Nanobody variants against a Bacteroidota ketohydroxyglutarate aldolase

A phenylalanine at the end of a strand marks this site on ketohydroxyglutarate aldolase from Bacteroidota. A second one follows in the adjoining loop, and the rest of the surface mixes aliphatic and polar side chains with several glutamates. Every structure and binding outcome described here comes from computation, and none has been measured.

The target sequence, possibly a single domain of the enzyme: MKSIVITISETYLGSLRTVADELSQEGLMITNLFEFGVITGCAEDDVLEKLREHKEVLSLTEESQATIPPPDSPVQ

The starting nanobody: EVQLLESGGGLVQPGGSLRLSCAASGFTIYDYFMSWVRQAPGKGPEWVSGIIISFDLTYYARSVEGRFTISRDNSKNTLYLQMNSLRAEDTAVYYCAKVSSLYNPDDEENRGHRGQGTLVTVSS

A model of the two together, with the target as the first chain:
């Protein structure tokens, strides 16, 4: 179970709650759903790969010991 | 009591720089998605920048990317916005905000808060 941050593509911000529901069905345990397309939560390792494949997901950042920022910071 | 107090606004010429500060009290900014929002005269609010401090993840609107830098000092519970290469269109009241969670919005932990704002005027 890993803590993660998902950034949603701006194309889907109008349907953010629907996107969050879809990701939750894939196994994402959502902690917070923020306007501007940021979702925090946790998931198992095998679920992370499924989440990354969603077209709505611009990026997925895993919490690590170093807490290193992702190289591709989205513009909103 | 949650409070956000913005400061550092003022009058500046195009091409100039300003650093905005936001002192937070009543909660710890480390645990939240924090942001800057601006509102120009006669316009609706425009999101500018955000940070998820615990992940050290920063976000910028396209209109300010490369010119503005969001940062924080966790020991002072303070959020910052460094604004460089300012333009007339950056003129606005700038607000520091604790972003609301849309998940369980009735919990006090998930409620959003916004300060009173600090005016930035970019004019020659």
């Amino acid at each position: 179970m890993k803590s993660i941050v998902i950034t949603i593509s701006e194309t889907y911000l109008g349907s953010l709650r629907t996107v969050a529901d879809e990701l939750s069905q894939e196994g994402l345990m959502i902690t917070n759903l923020f306007e501007f397309g940021v979702i925090t939560g946790c998931a198992e390792d095998d679920v992370l790969e499924k989440l990354r494949e969603h077209k709505e997901v611009l990026s997925l950042t895993e919490e690590s010991q170093a807490t290193i920022p992702p190289p591709d910071s989205p513009v909103q | 009591e949650v409070q956000l107090l913005e400061s550092g606004g003022g009058l500046v010429q195009p091409g100039g720089s300003l650093r905005l500060s936001c002192a937070a009290s009543g909660f710890t900014i480390y645990d939240y998605f924090m942001s800057w929002v601006r509102q120009a005269p006669g316009k609706g609010p425009e999101w500018v920048s955000g940070i998820i401090i615990s992940f050290d993840l920063t976000y910028y609107a396209r209109s300010v990317e490369g010119r503005f830098t969001i940062s924080r000092d966790n020991s002072k519970n303070t959020l910052y916005l460094q604004m460089n290469s300012l333009r007339a269109e950056d003129t606005a009241v700038y607000y520091c905000a604790k972003v609301s969670s849309l998940y369980n919005p009735d919990d006090e932990e998930n409620r959003g808060h916004r300060g009173q704002g600090t005016l930035v005027t970019v004019s020659s």

Numbering is sequential along each chain and follows no antibody scheme. At the start, the binder's F33 in CDR1 lies against target F34 and V38. CDR2 covers the strands bearing target V5 and T61, while CDR3 runs along target I30 to E35. From the framework, W47 meets target F36, and R62 forms a salt bridge with target E10.

The first mutant is F33->V/S54->R/Y103->L, and predicted affinity rises. In CDR1, valine keeps target F34 and exchanges V38 for F36. In CDR2, arginine makes a salt bridge to target E63 where serine had no steady partner. In CDR3, leucine keeps target L33 and trades I30 for N32. Binder Y59 also picks up target F36. The credit cannot be divided here, and all three mutations enter the working design.

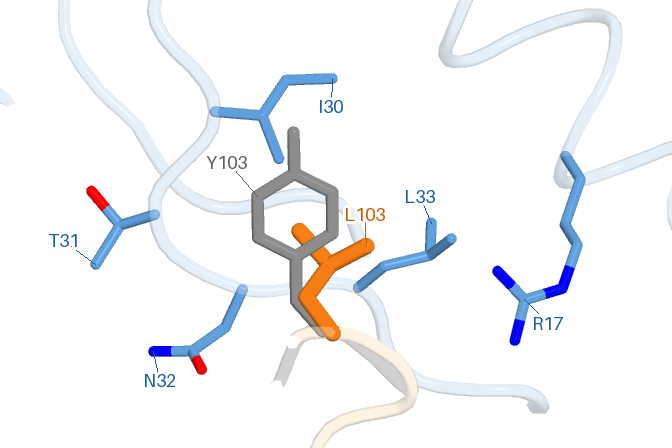
Y103->L beside target I30, N32 and L33, with the old side chain gray, the new one orange and target residues blue. The close-ups each come from a single predicted structure, whose polar contacts are dashed; the description keeps to bonds found in a majority of the models.

With V33->G/L57->A/V99->E, predicted affinity falls. Glycine only grazes target F34, and alanine in CDR2 loses target T61 and most of its hold on V5. Glutamate in CDR3 still lies against target F34 and F36, a poor environment for a charge. Lost packing, a buried carboxylate or both could be responsible, and the mutant is dropped.

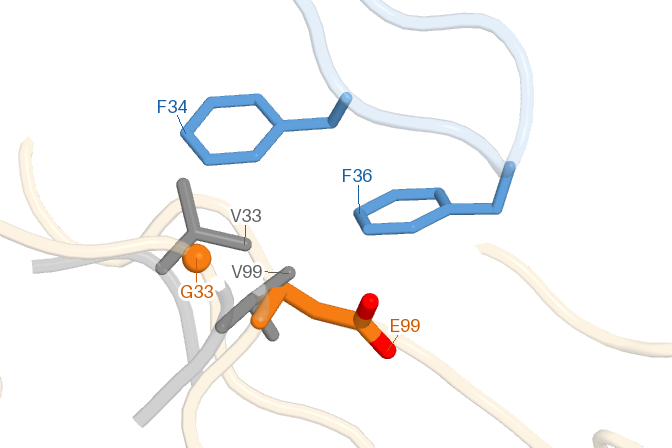
V99->E and V33->G with target F34 and F36.

Y59->L, in CDR2, lowers predicted affinity. Tyrosine hydrogen-bonds to target T7 and rests against T7, F36 and V38, whereas leucine retains only F36. Binder L57 also loses target T61. An aliphatic side chain seems unable to replace the ring and its hydroxyl, so tyrosine stays.

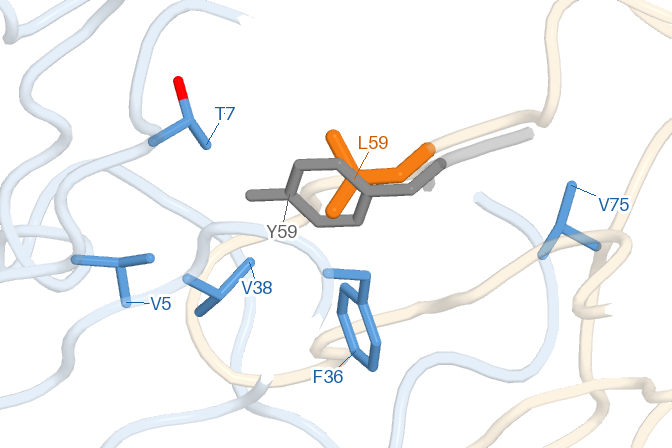
Y59->L among target V5, T7, F36 and V38.

For F55->Y/Y59->N/S100->E, predicted affinity falls sharply. No reliable pose emerges, so there are no new contacts to read. In the working design, F55 spans target S3 to V5 and T61 to E63, Y59 bonds to target T7, and S100 only brushes target L33 and F34. None of the mutations can be blamed alone, and none is kept.

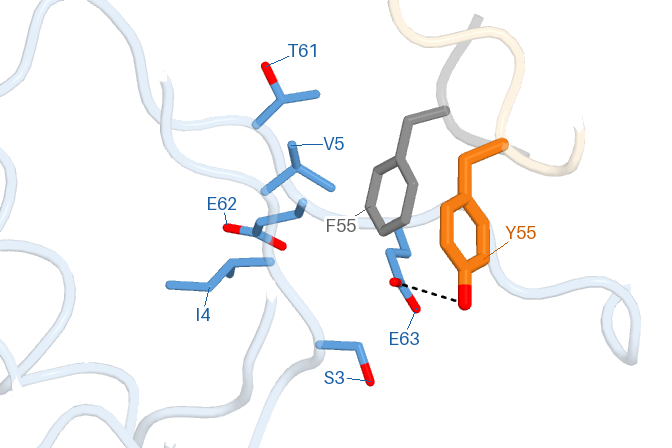
F55->Y with target S3 to V5 and T61 to E63.

S100->Q, in CDR3, raises predicted affinity. Glutamine skims target L33 and F34 just as lightly as serine does, so the contacts do not explain the gain. Q100 joins the working design.

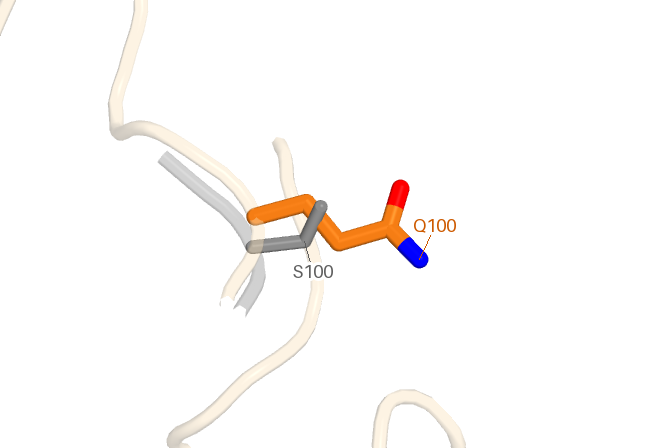
S100->Q, with no target residue close enough to draw.

Q100->A leaves predicted affinity about level. Alanine has the same marginal contact with target L33 and F34, which suggests that the glutamine amide supplies no essential interaction. The working design retains Q100.

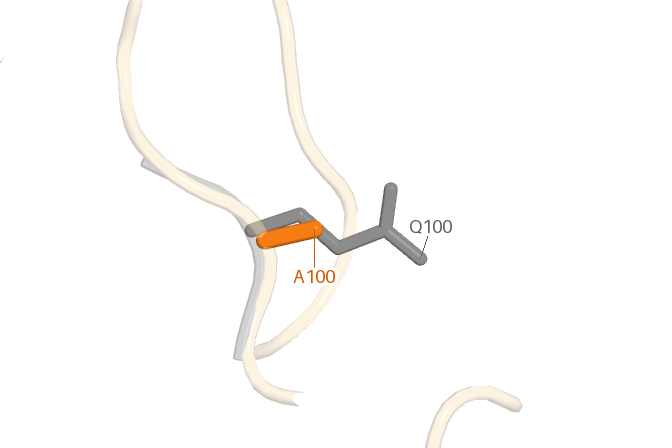
Q100->A, with no target residue in drawing range.

R54->I brings a large fall in predicted affinity. Arginine lies against target E63 and pairs with its charge, while isoleucine finds no steady contact. This mutant isolates position 54 and points to the salt bridge as an important contribution, one that a short, neutral side chain cannot make. Arginine stays.

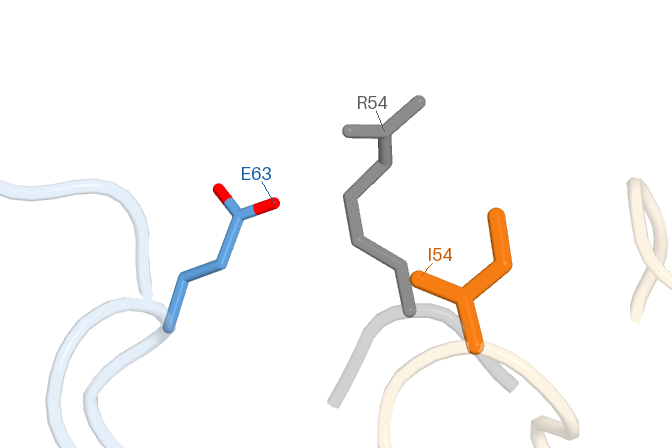
R54->I with target E63.

With V33->L, predicted affinity falls steeply. The binder's valine sits against target F34 and F36, but the leucine mutant cannot be placed with confidence. The longer side chain may fit badly against those rings, though without a pose that remains a guess. The mutation is discarded.

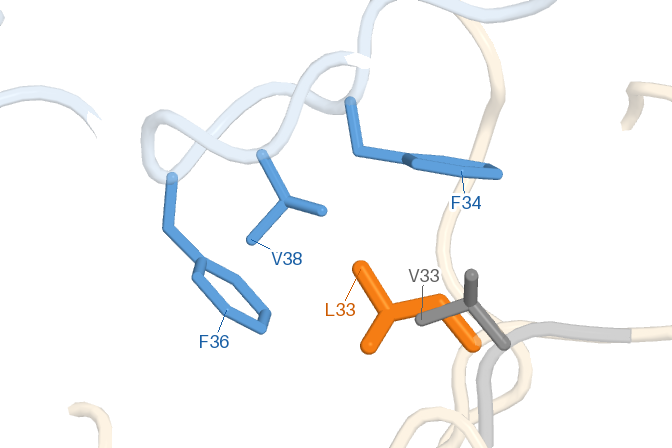
V33->L near target F34, F36 and V38.

V33->A makes predicted affinity rise. Alanine keeps target F34 and gives up F36, and the surrounding contacts shift. Binder I52 moves from target V5 to F34, binder V99 gains target F36, and binder S101 gains a hydrogen bond to the backbone of target L33. Against that, binder F55 loses target T61 and binder L103 loses target N32. A methyl group plausibly lets its neighbours settle around the phenylalanines. A33 is carried forward.

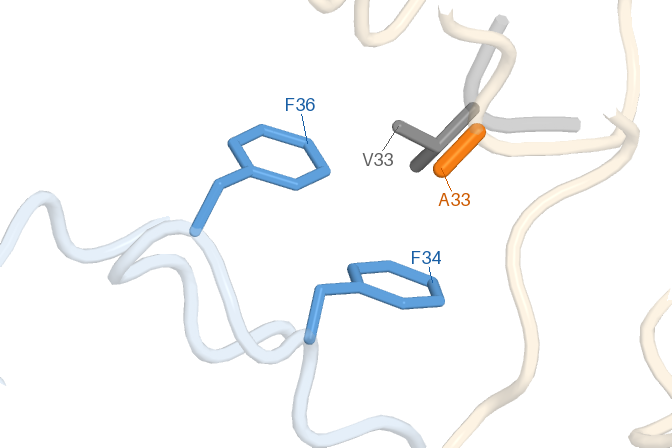
V33->A beside target F34 and F36.

On F55->W, predicted affinity drops a long way. Tryptophan still covers target S3, I4, V5 and E63 but loses E62. Binder R54 also loses its packing against target E63, and binder S101 its packing against target N32. The larger ring may nudge the whole nanobody out of its fit, and phenylalanine is retained.

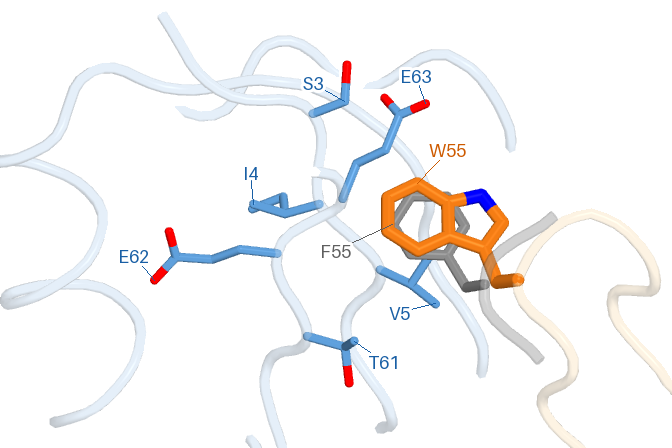
F55->W against target S3 to V5 and T61 to E63.

S101->D, in CDR3, lowers predicted affinity greatly. Locally little changes: both residues touch target N32 and F34 and hydrogen-bond to N32 and the L33 backbone. Elsewhere some contacts appear, including a backbone hydrogen bond between binder Q100 and target E35, but binder R54 loses its salt bridge to target E63 and binder F55 leaves target S3. Those losses, perhaps with the cost of desolvating aspartate, could account for the fall. Serine stays.

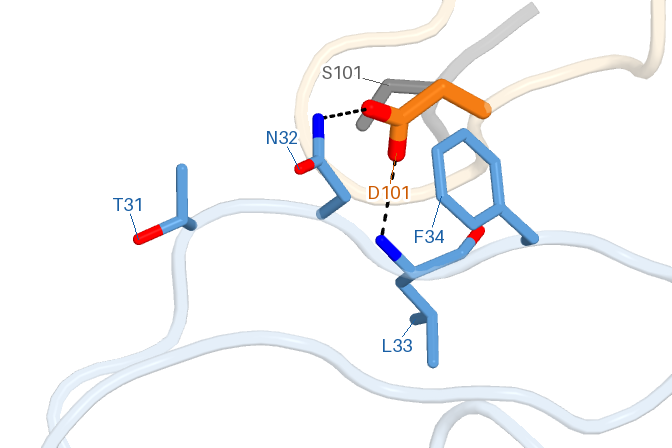
S101->D alongside target T31, N32, L33 and F34.

After L57->I, predicted affinity is far lower. Both isomers contact target V5 and T61, so the partners alone offer no explanation. Branching next to the backbone may change how CDR2 sits on the strands. The working design keeps leucine.

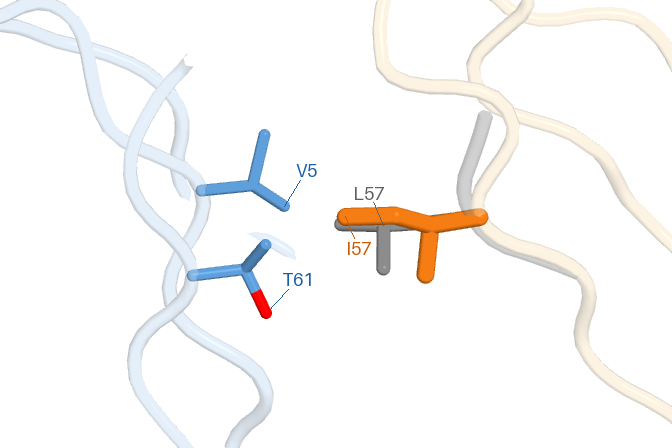
L57->I with target V5 and T61, the old binder laid onto the new pose.

Y59->R sends predicted affinity sharply down. Arginine still touches target T7 and F36 and adds hydrogen bonds to the backbone of target I8, F36 and G37. However, it gives up the hydrogen bond to target T7 and the packing with V38, and binder L57 loses target T61. The new bonds apparently do not repay swapping a rigid ring for a flexible, charged chain, so Y59 remains.

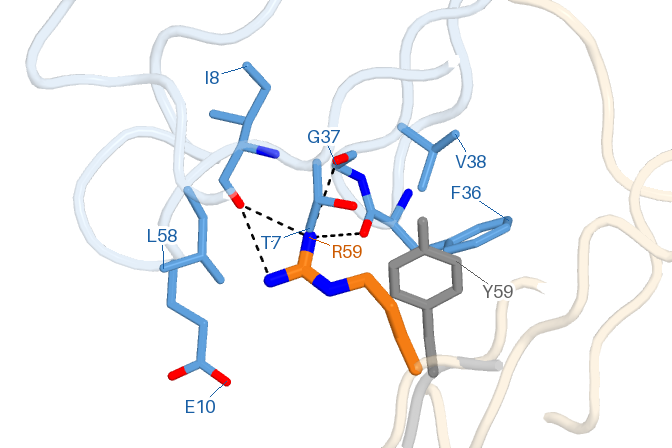
Y59->R among target T7, I8, F36, G37 and V38.

With Q100->M, predicted affinity falls. Methionine, like glutamine, makes only glancing contact with target L33 and F34, leaving no visible cause for the difference. Glutamine is kept.

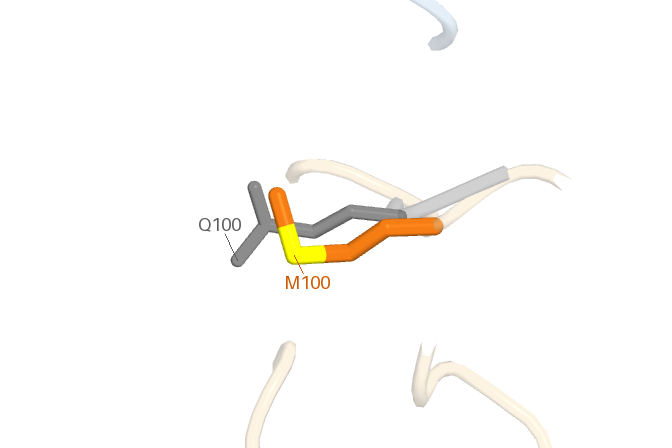
Q100->M, with no target residue near enough to show.

L103->I gives a rise in predicted affinity. Leucine at this stage touches target I30 and L33, and isoleucine holds both while adding N32. The isomers are similarly hydrophobic, so the gain probably comes from a shape that follows this strand more closely. I103 enters the working design.

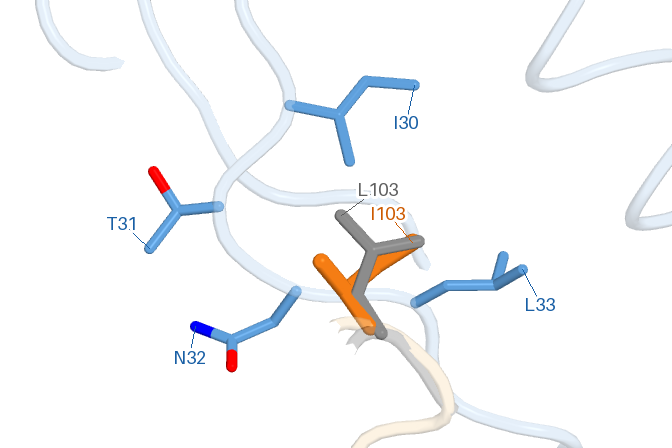
L103->I along target I30, T31, N32 and L33.

S101->T causes a large drop in predicted affinity. Threonine stays against target N32 and F34 but loses the hydrogen bonds to N32 and the L33 backbone. Its extra methyl may turn the hydroxyl away from those partners. New contacts from binder A33 and I52 to target F36 do not compensate, and serine is retained.

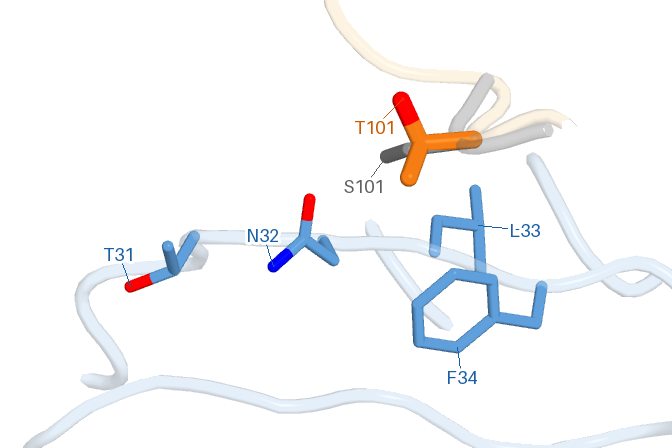
S101->T next to target T31, N32, L33 and F34.

For Q100->V, predicted affinity falls heavily. Contact with target L33 and F34 remains faint, and binder A33 and I52 gain target F36, none of which explains the loss. A beta-branched residue might distort the CDR3 backbone, but that is conjecture. Q100 stays.

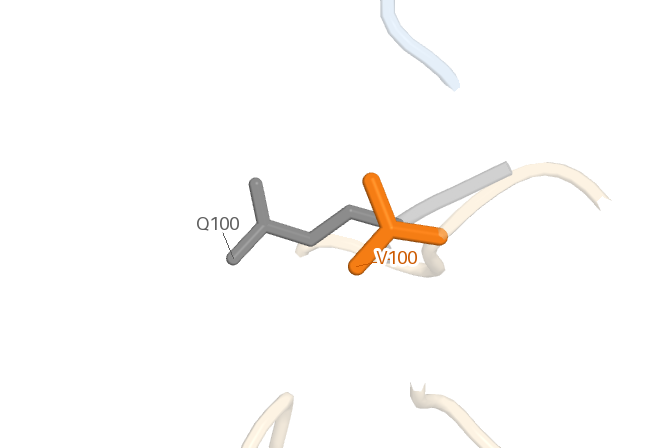
Q100->V, with no target residue close enough to appear.

L57->H leaves predicted affinity much lower. Histidine meets target V5 and T61 as leucine does, and binder A33 and I52 again gain target F36, so no lost partner accounts for it. Taken with the isoleucine mutant, this suggests that leucine's particular shape matters. The mutation is not kept.

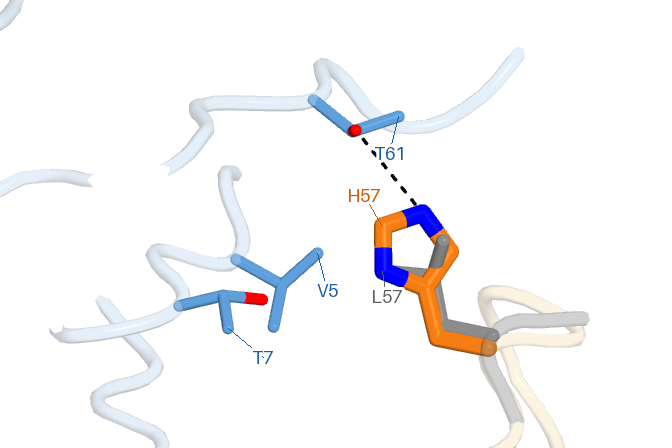
L57->H near target V5, T7 and T61.

The best design overall carries F33->A/S54->R/S100->Q/Y103->I, with a confidently modelled interface and a predicted affinity far above that of the start.

Its sequence: EVQLLESGGGLVQPGGSLRLSCAASGFTIYDYAMSWVRQAPGKGPEWVSGIIIRFDLTYYARSVEGRFTISRDNSKNTLYLQMNSLRAEDTAVYYCAKVQSLINPDDEENRGHRGQGTLVTVSS

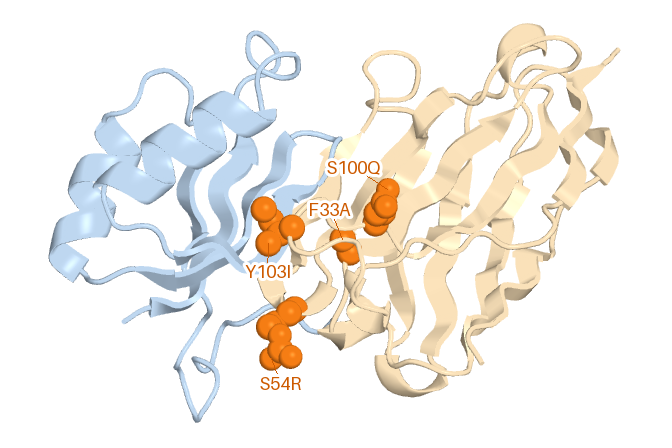
The whole final complex, with the target pale blue, the binder pale orange and the side chains that differ from the start as orange spheres.

Around target F34 and F36, the predictions favor a nonpolar binder surface with a small alanine at position 33, accompanied by W47, I52 and V99. In CDR2 they favor arginine at 54 to pair with target E63, phenylalanine at 55 across the strands, leucine at 57 over target V5 and T61, and tyrosine at 59 to bond with target T7 while covering F36 and V38. In CDR3 they favor serine at 101, hydrogen-bonded to target N32 and the L33 backbone, and isoleucine at 103 along the same strand. Binder position 100 does about equally well with glutamine or alanine, for reasons the contacts do not reveal. The backbone bond from binder L102 to target L33 and the salt bridge from binder R62 to target E10 complete the modelled interface, though neither position is varied.

The substitutions to avoid, by these predictions, are leucine at binder position 33, loss of the charged reach at 54, tryptophan at 55, leucine or arginine at 59, methionine or valine at 100, and aspartate at 101. Histidine at 57 is also disfavored, and even isoleucine at 57 or threonine at 101 costs a great deal of predicted affinity, so this surface appears to select for side-chain shape as well as chemical class.